The site on the TRASH transcription regulator C-terminal prokaryotic domain-containing protein from Acidobacteriota poses a mixed chemical problem. Its loops and helices set valine, methionine and tyrosine among several lysines, an aspartate and an asparagine, so a binder must cover nonpolar surface while accommodating the charged and polar groups beside it.

Target sequence: MLPMLLTLAAVVAPAPAAKPATNTKCPVMGDKIDAKKSPKVVVRGQEYYICCNSCKAKLEKDPDKYLNKDGSPKNAK

The binder is a 115-residue nanobody (VHH), starting from: QLQLVESGGGLVQAGGSMRLSCAASRNIDDYYMGWHRQAPGKQRELVAKIFDDGTRYADSVKGRFTISRDNTKNTVYLQMNSLKVEDTAVYYCAADAIESDDEYWGQGTQVTVSS

Computed backbone of the complex, before any changes:
């Protein structure tokens, strides 16, 4: 019977799936979201609906300008 | 309290240009700043808004109007080019706080476009 060699491969776990978007306004410009059509972006494990690609880039580059520490948009009054 | 004072309105010929200014009494970084207008017998409508370097325009003014700001002066501008008679309205500066329900309005400035 051949001994089974246990090879320890370093497994890089995939990032956890992002939490689904729940915002009703674009976190950047405050435009109303159509959940069926609006694009999404993932920031720090949370999805957000956004109104356009320029808003995606802004939210990715400087999330603390638009988001509270708990990930809620500042404009979600 | 945030106070807003518009200036630059008046009479202009169709096809002409005009620049409106809105001076804020303090820092405007945390506000959606905007221009609205109300023509006689019509509802007030958003013309343009700005936050940081992001802008939005009403379809009726795209390509003709430009909103901008100078944060060192706490001032927002509306450059209006290729003016039409239907642009005649009272123009209001507004500030909508990003983190609260606070909303502030100027007194308005009349823009009259004559043919």
């Amino acid at each position: 019977m051949l001994p089974m060699l246990l090879t320890l491969a370093a497994v890089v776990a995939p990032a956890p799936a992002a939490k689904p978007a729940t915002n009703t306004k674009c976190p950047v410009m405050g435009d109303k979201i159509d959940a069926k059509k609006s694009p999404k972006v993932v920031v720090r494990g949370q999805e957000y609906y956004i109104c356009c690609n320029s808003c995606k880039a802004k939210l990715e580059k400087d999330p603390d300008k638009y988001l509270n520490k708990d990930g809620s948009p500042k404009n979600a009054k | 309290q945030l106070q807003l004072v518009e200036s630059g309105g008046g009479l202009v010929q169709a096809g002409g240009s005009m620049r409106l200014s809105c001076a804020a009494s303090r820092n405007i970084d945390d506000y959606y700043m905007g221009w609205h207008r109300q023509a006689p017998g019509k509802q007030r409508e958003l013309v343009a808004k700005i936050f940081d370097d992001g802008t939005r325009y009403a379809d009726s003014v795209k390509g003709r109007f430009t909103i901008s700001r100078d944060n060192t002066k706490n001032t927002v501008y509306l450059q209006m080019n290729s003016l039409k008679v239907e642009d005649t309205a009272v123009y209001y500066c507004a500030a909508d706080a990003i983190e609260s329900d606070d909303e502030y309005w100027g007194q308005g400035t009349q823009v009259t476009v004559s043919s």

All structures and outcomes here are computed predictions, and none is an experimental measurement. Residues are numbered sequentially along each chain, not by an antibody scheme.

In the starting model, binder Tyr32 in CDR1 bridges target Val28, Met29 and Asn75. CDR2 meets target Met29, Asp31, Lys58, Lys65 and Tyr66, while CDR3 lies along target Lys74, Asn75 and Lys77. Each design is made from, and compared with, the best so far, called the reference.

## Design 1

With Gly54Lys and Ser100Phe, the binder is expected to bind far less tightly. In the reference, Gly54 in CDR2 grazes target Met29 and Lys58, and Ser100 in CDR3 makes a backbone hydrogen bond to target Lys77. The variant yields no reliable binding geometry. Repulsion between the new lysine and target Lys58 is plausible, but the swaps cannot be separated, and neither is kept.

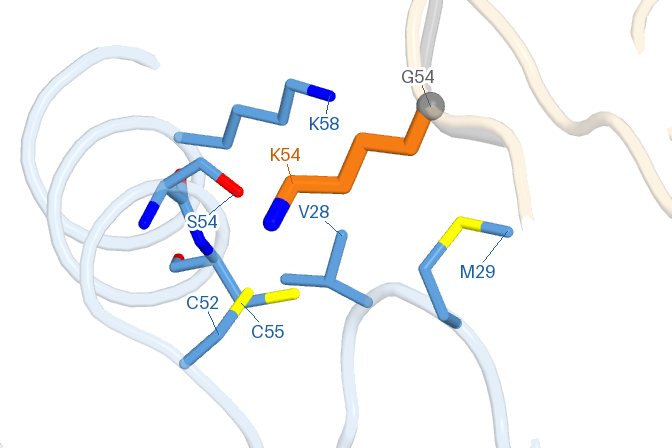
Gly54Lys laid onto the earlier pose near target Met29, Ser54 and Lys58, with the old side chain gray, the new one orange and target residues blue. These views use one predicted model apiece and draw its polar contacts as dashes; some don't hold up in repeat predictions, and the text doesn't count them.

## Design 2

After Tyr32Thr and Gly54Val, the binder shows a large predicted loss in affinity. Tyr32 normally rests against target Met29 and hydrogen-bonds to target Asn75 and the backbone of Val28. Threonine is probably too short to span these partners, although the branched valine replacing Gly54 may also contribute. The variant cannot be placed with confidence, and the reference stands.

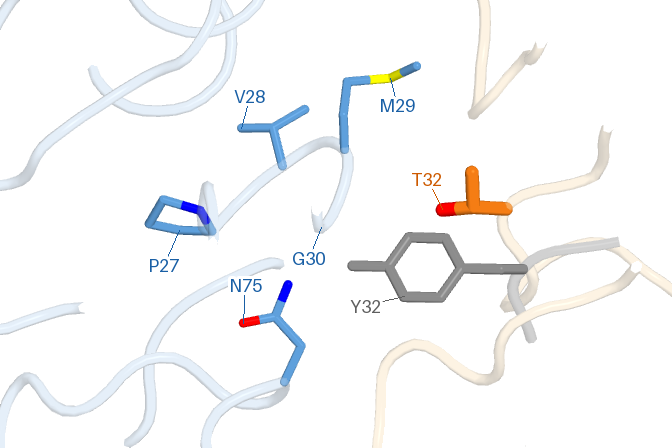
Tyr32Thr beside target Val28, Met29 and Asn75.

## Design 3

Relative to the reference, Glu99Leu and Ser100Thr make the modelled interaction weaker. Leu99 lies against target Lys74 as the glutamate does, but Thr100 loses the backbone hydrogen bond to target Lys77, and binder Ile98 loses contact with Lys74. Removing a negative charge beside two lysines may add to the cost. Both swaps are dropped.

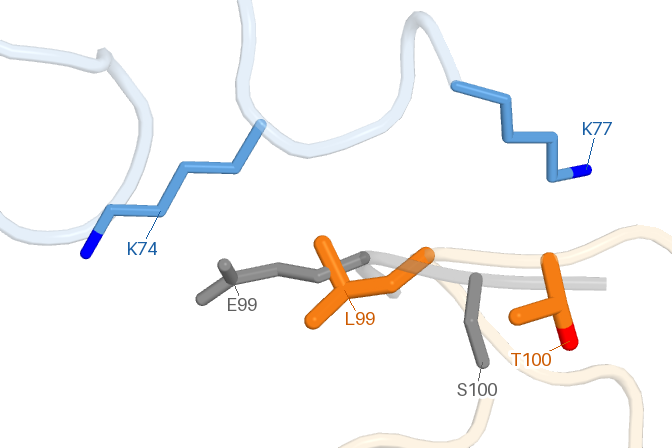
Glu99Leu and Ser100Thr with target Lys74 and Lys77.

## Design 4

For Lys49Trp with Arg56Asp, predicted affinity is greatly diminished. Both original CDR2 residues form salt bridges with target Asp31 and contact target Met29, whose backbone also accepts a hydrogen bond from Lys49. No dependable complex emerges for the variant. Removing both positive partners of Asp31 while adding a like charge and a bulky ring probably explains this, and the reference is unchanged.

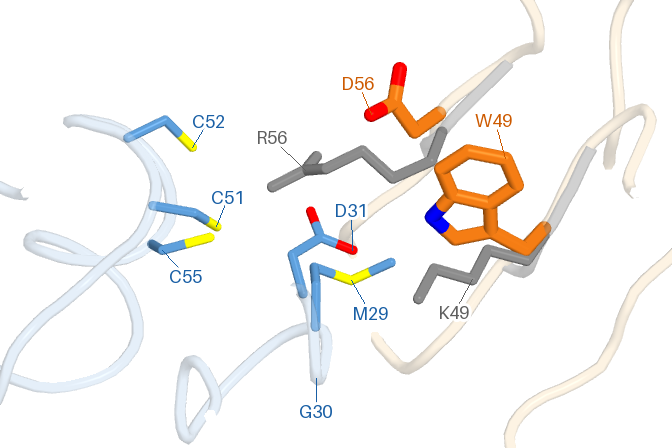
Lys49Trp and Arg56Asp laid onto the earlier pose near target Met29 and Asp31.

## Design 5

Should the binder carry Tyr32Phe, its affinity is predicted to fall sharply. The swap keeps the ring and removes only the hydroxyl, yet the binder no longer has a well-defined placement. Because this change stands alone, it suggests that the hydrogen bonds to target Asn75 and the Val28 backbone anchor the complex in a way that ring contact with Met29 cannot. Tyr32 stays.

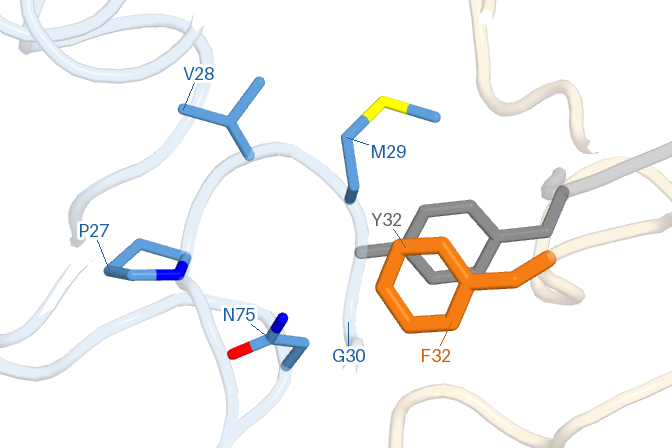
Tyr32Phe beside target Val28, Met29 and Asn75.

## Design 6

The computed interface for Tyr32Gly with Ser100Leu is far worse than that of the reference. Glycine removes both the ring that meets target Met29 and the hydroxyl that links target Val28 and Asn75, and no credible bound arrangement results. Design 5 suggests that this loss would suffice, so the effect of leucine near target Lys77 is unknown. Neither swap is adopted.

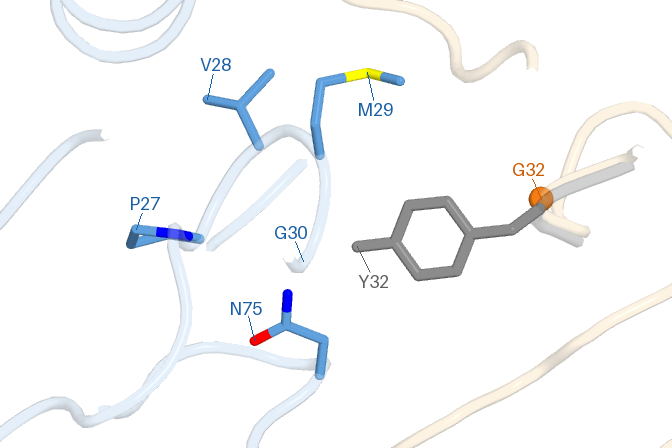
Tyr32Gly laid onto the earlier pose near target Val28, Met29 and Asn75.

## Design 7

With Gly54Leu, the binder is expected to bind more tightly. Where glycine only brushes target Met29 and Lys58, leucine nestles against both, probably filling a gap between the methionine and the hydrocarbon stem of the lysine. Binder Asp52 also gains a salt bridge to Lys58, while binder Lys49 gives up its packing against Met29. This design becomes the reference.

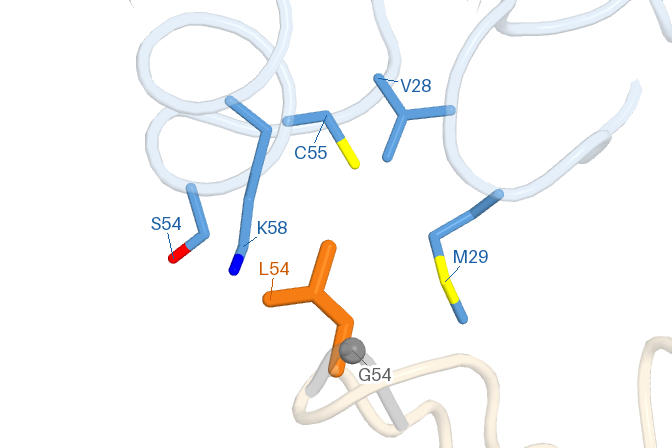
Gly54Leu among target Met29, Ser54 and Lys58.

## Design 8

After Lys49Tyr, Phe51Ser and Leu54Gln, the binder shows a large predicted loss in affinity. The swaps remove a charge paired with target Asp31, a ring lightly touching target Val28, Met29 and Tyr66, and the leucine between target Met29 and Lys58. The resulting complex is too uncertain to interpret, and no single swap can be blamed. Design 7 remains the reference.

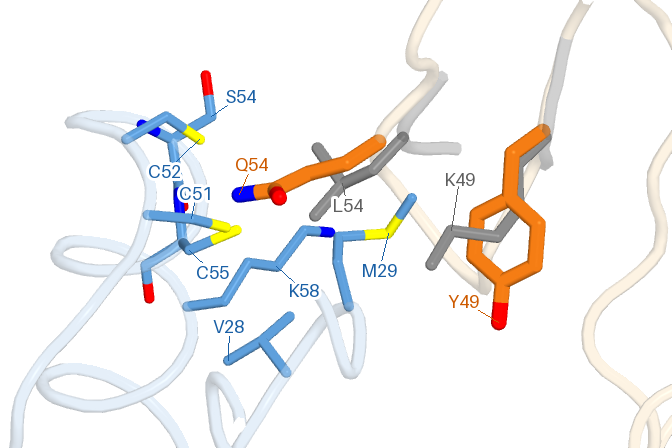
Lys49Tyr and Leu54Gln laid onto the earlier pose near target Val28, Met29 and Lys58.

## Design 9

Relative to the reference, Lys49Leu and Asp52Glu make the modelled interaction neither clearly stronger nor weaker. Leu49 trades the salt bridge to target Asp31 and the hydrogen bond to the Met29 backbone for nonpolar contact with Met29. The longer Glu52 keeps the salt bridges to target Lys58 and Lys65, and both packs against and hydrogen-bonds to target Tyr66. Binder Phe51 also settles against target Val28. Gains may offset losses, and the swaps are not carried forward.

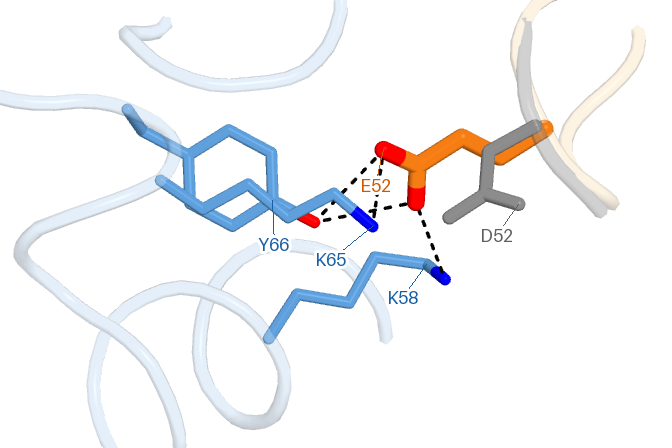
Asp52Glu with target Lys58, Lys65 and Tyr66.

## Design 10

For Ala97Ser, Ile98Met and Ser100Thr together, predicted affinity is improved. Ile98 contacts only target Asn75 in the reference, whereas the longer methionine also reaches target Lys74. Ser97 loses the backbone hydrogen bond to target Lys77, Thr100 has no lasting partner, and binder Lys49 regains its packing against target Met29. The reach of Met98 is a possible cause, but it is not isolated. All three swaps enter the reference.

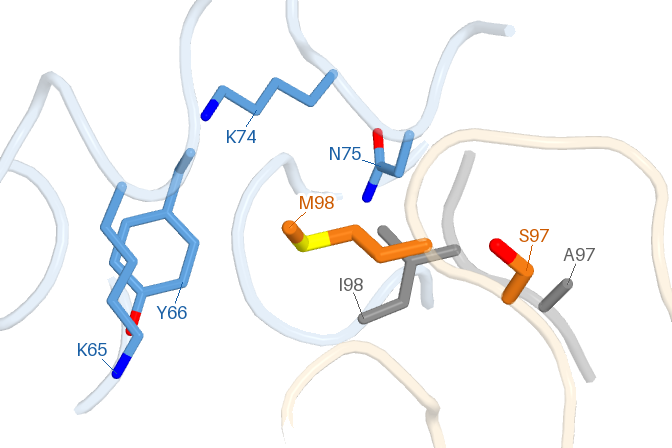
Ile98Met and Ala97Ser near target Tyr66, Lys74 and Asn75.

## Design 11

Should the binder carry Arg56Lys and Met98Phe, its affinity is predicted to rise. Phe98 keeps the contacts with target Lys74 and Asn75 and adds target Tyr66, a natural partner for an aromatic ring. Lys56 preserves the salt bridge to target Asp31 and also packs against it.

Elsewhere, binder Asp52 gains a hydrogen bond to Tyr66, binder Leu54 reaches target Ser54, and binder Glu99 loses a salt bridge to Lys74. This comparison alone cannot divide the credit, and both swaps join the reference.

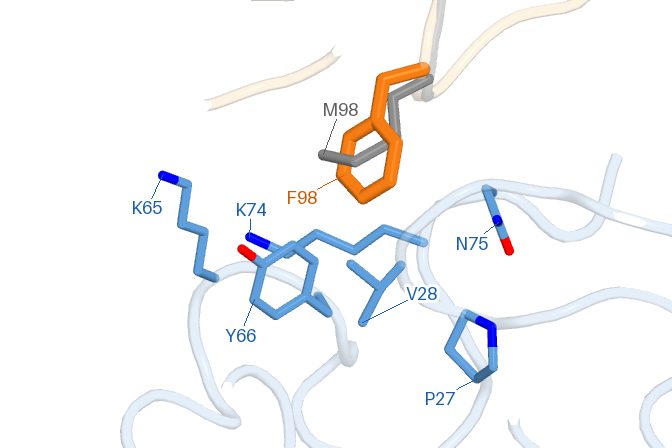
Met98Phe among target Tyr66, Lys74 and Asn75.

## Design 12

The computed interface for Lys56Arg with Phe98Leu is worse than that of the reference. Arginine makes the same contacts as lysine, but Leu98 keeps only target Asn75, losing Tyr66 and Lys74. Binder Tyr32 and Leu54 lose packing against target Val28 and Ser54, respectively, and binder Asp52 loses its bond to Tyr66, although binder Glu99 pairs with Lys74 again. The smaller side chain at position 98 seems the likelier cause. Neither swap is kept.

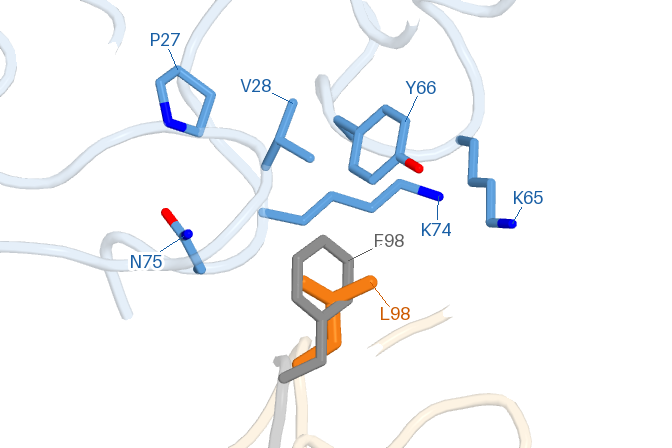
Phe98Leu among target Tyr66, Lys74 and Asn75.

## Design 13

With Lys56Arg alone, the binder is expected to bind about as tightly. Arginine still pairs with target Asp31 and lies against target Met29, and it now touches target Cys52. The hydrogen bond from binder Asp52 to target Tyr66 disappears at no evident cost. Either positive residue seems to serve, which points to position 98 as the source of the changes in designs 11 and 12. The reference keeps Lys56.

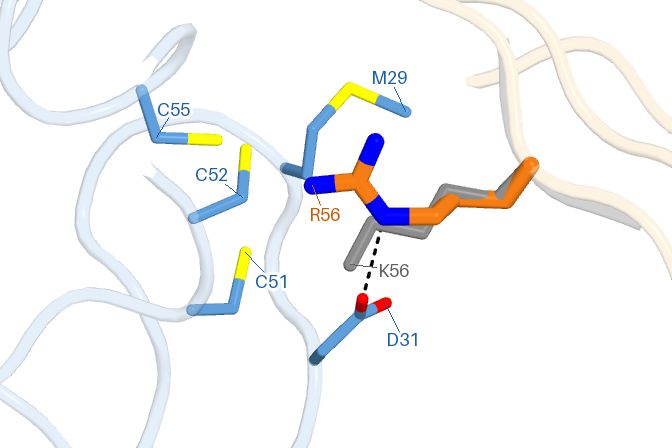
Lys56Arg beside target Met29, Asp31 and Cys52.

## Design 14

After Thr100Ser, predicted affinity is roughly on a par with the reference. Threonine only skims target Lys77, whereas serine restores a backbone hydrogen bond to it. That bond apparently adds little, perhaps because water competes for this residue at the end of the target chain. Thr100 is retained.

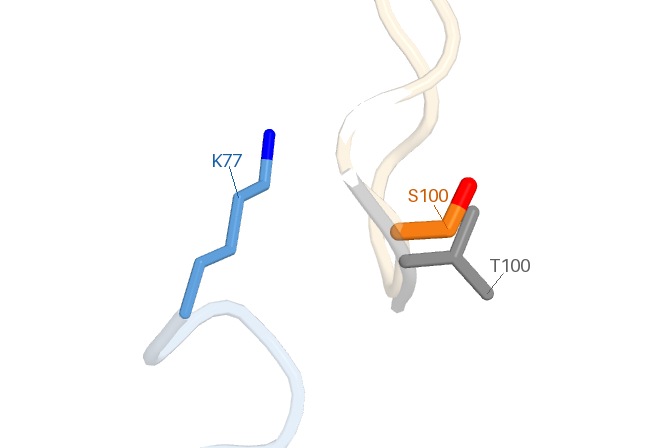
Thr100Ser next to target Lys77.

## Design 15

Relative to the reference, Asp53Gln, Phe98Asn and Asp101Tyr make the modelled interaction much weaker. Neutral Gln53 forfeits the salt bridge to target Lys58. Asn98 exchanges the ring's packing against target Tyr66, Lys74 and Asn75 for a backbone-to-backbone hydrogen bond with Asn75. New packing of Tyr101 against target Lys77, and of binder Asp52 against target Lys65, does not compensate. Both the lost charge and the lost ring may matter, and the design is set aside.

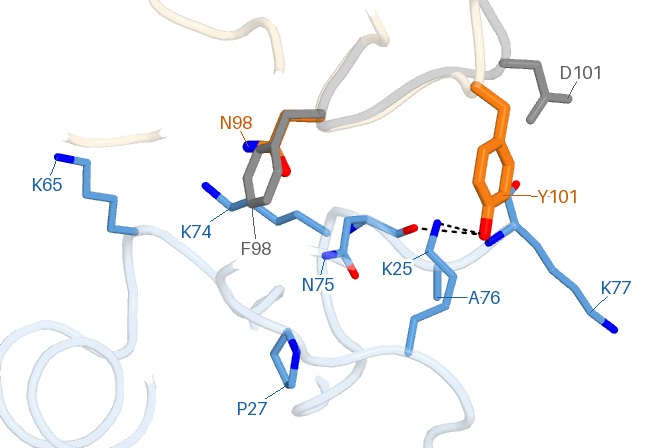
Phe98Asn and Asp101Tyr near target Lys74, Asn75 and Lys77.

## Design 16

For Phe98Gly, predicted affinity is greatly diminished. Without a side chain, position 98 leaves target Tyr66 and Lys74 and makes only glancing contact with target Lys25, Asn75 and Lys77. This single swap isolates the value of the phenylalanine, which probably lies in the surface it buries, although glycine may also loosen CDR3. Phe98 stays.

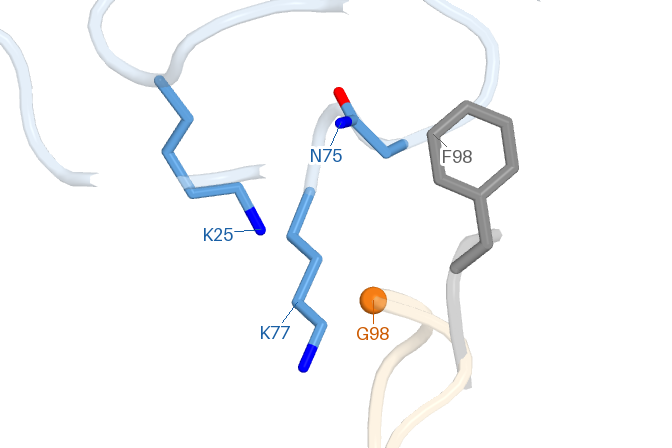
Phe98Gly near target Lys25, Asn75 and Lys77, with the old binder laid onto the new pose.

## Design 17

Should the binder carry Leu54Asn and Thr100Ser, its affinity is predicted to fall. Asn54 still meets target Met29 and Lys58 but no longer target Ser54. Added hydrogen bonds, from binder Ser100 to target Lys77 and from binder Tyr32 to the backbone of target Gly30, do not make up the difference. Since Thr100Ser alone is about neutral, the likely cause is a polar amide where leucine offers nonpolar contact. The reference stands.

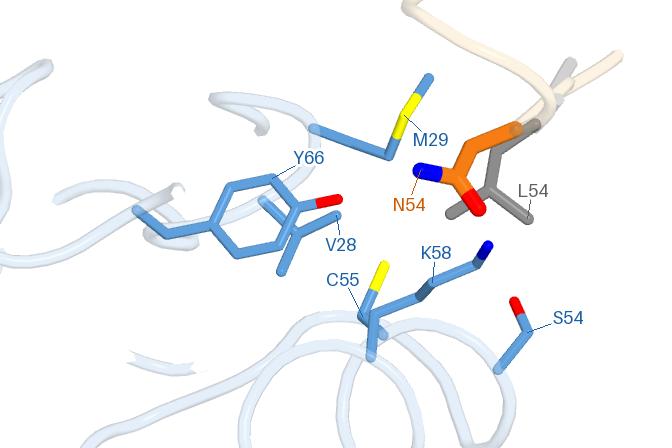
Leu54Asn among target Met29, Ser54 and Lys58.

## Design 18

The computed interface for Phe51Ile with Phe98Ile is far worse than that of the reference. Ile51 sits against target Met29, which the original ring only brushes. Ile98, however, loses the packing against target Tyr66, Lys74 and Asn75 and makes just a main-chain hydrogen bond with Asn75. Its short, branched shape probably cannot stand in for the ring, though a cost at position 51 is not excluded. Both swaps are dropped.

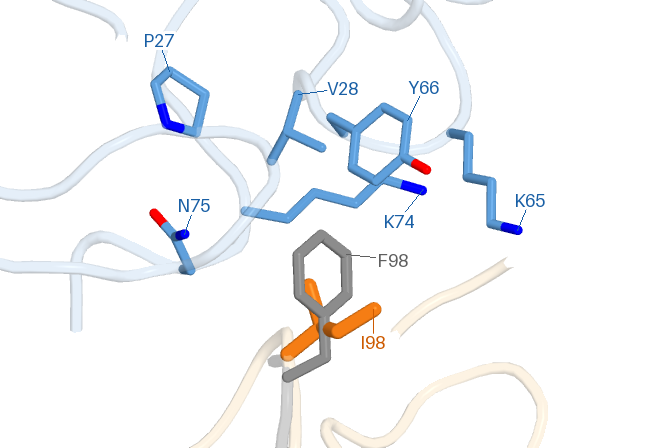
Phe98Ile among target Tyr66, Lys74 and Asn75.

## Design 19

With Lys56Arg, Phe98Leu and Thr100Ser, the binder is expected to bind less tightly. Arg56 holds the salt bridge to target Asp31, and Ser100 hydrogen-bonds to target Lys77, but Leu98 again reaches only target Asn75. A renewed salt bridge from binder Glu99 to target Lys74 does not offset this. The swaps at positions 56 and 100 are each about neutral alone, so the missing ring is the probable cause. None is kept.

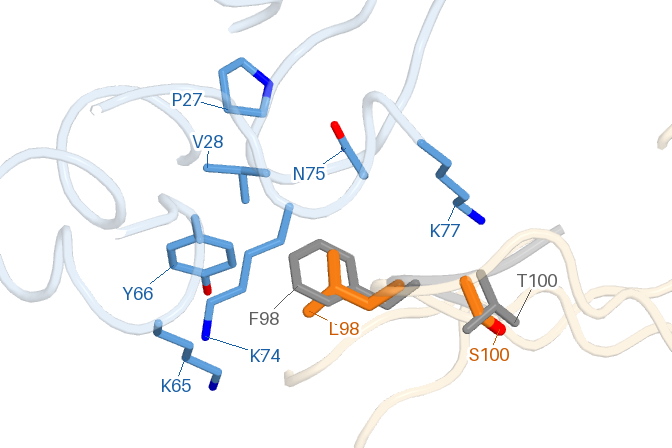
Phe98Leu and Thr100Ser near target Tyr66, Lys74, Asn75 and Lys77.

## The final design

The best overall is design 11, whose interface is confidently modelled and which is predicted to bind far better than the starting nanobody. It differs from the start by Gly54Leu, Arg56Lys, Ala97Ser, Ile98Phe and Ser100Thr.

Final sequence: QLQLVESGGGLVQAGGSMRLSCAASRNIDDYYMGWHRQAPGKQRELVAKIFDDLTKYADSVKGRFTISRDNTKNTVYLQMNSLKVEDTAVYYCAADSFETDDEYWGQGTQVTVSS

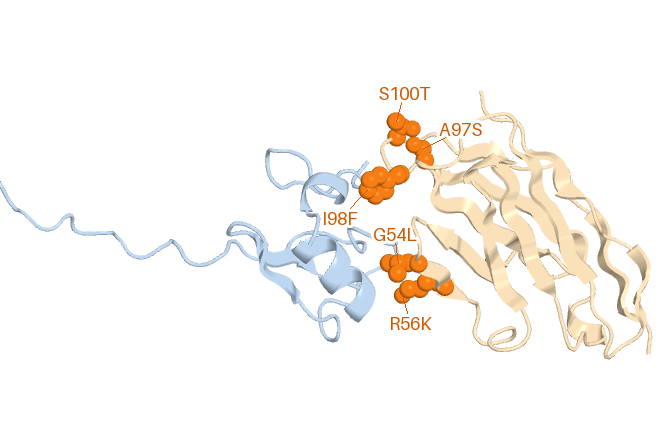
The whole final complex, with the target pale blue, the binder pale orange and the side chains that differ from the start as orange spheres.

## What the target wants from a binder

The predictions favor an interface carried by binder positions 32, 54 and 98. Position 32 calls for tyrosine, with its hydroxyl linking target Asn75 and the Val28 backbone. Position 54 does best with nonpolar leucine against target Met29 and Lys58. Position 98 does best with phenylalanine, whose ring spans target Tyr66, Lys74 and Asn75.

Around these, the favored designs match the target's charges. Binder Lys49 and either lysine or arginine at position 56 face target Asp31, while acidic residues at binder positions 52, 53 and 96 face target Lys58, Lys65 and Lys77. None of these charges is removed on its own, and Lys49 can give way to leucine when Glu52 accompanies it. Position 100 accepts serine or threonine.

The predictions argue against losing the Tyr32 hydroxyl, placing a polar side chain at position 54, shrinking Phe98, or removing both positive partners of target Asp31. Extra backbone hydrogen bonds do not appear to repay the loss of well-fitted nonpolar contact.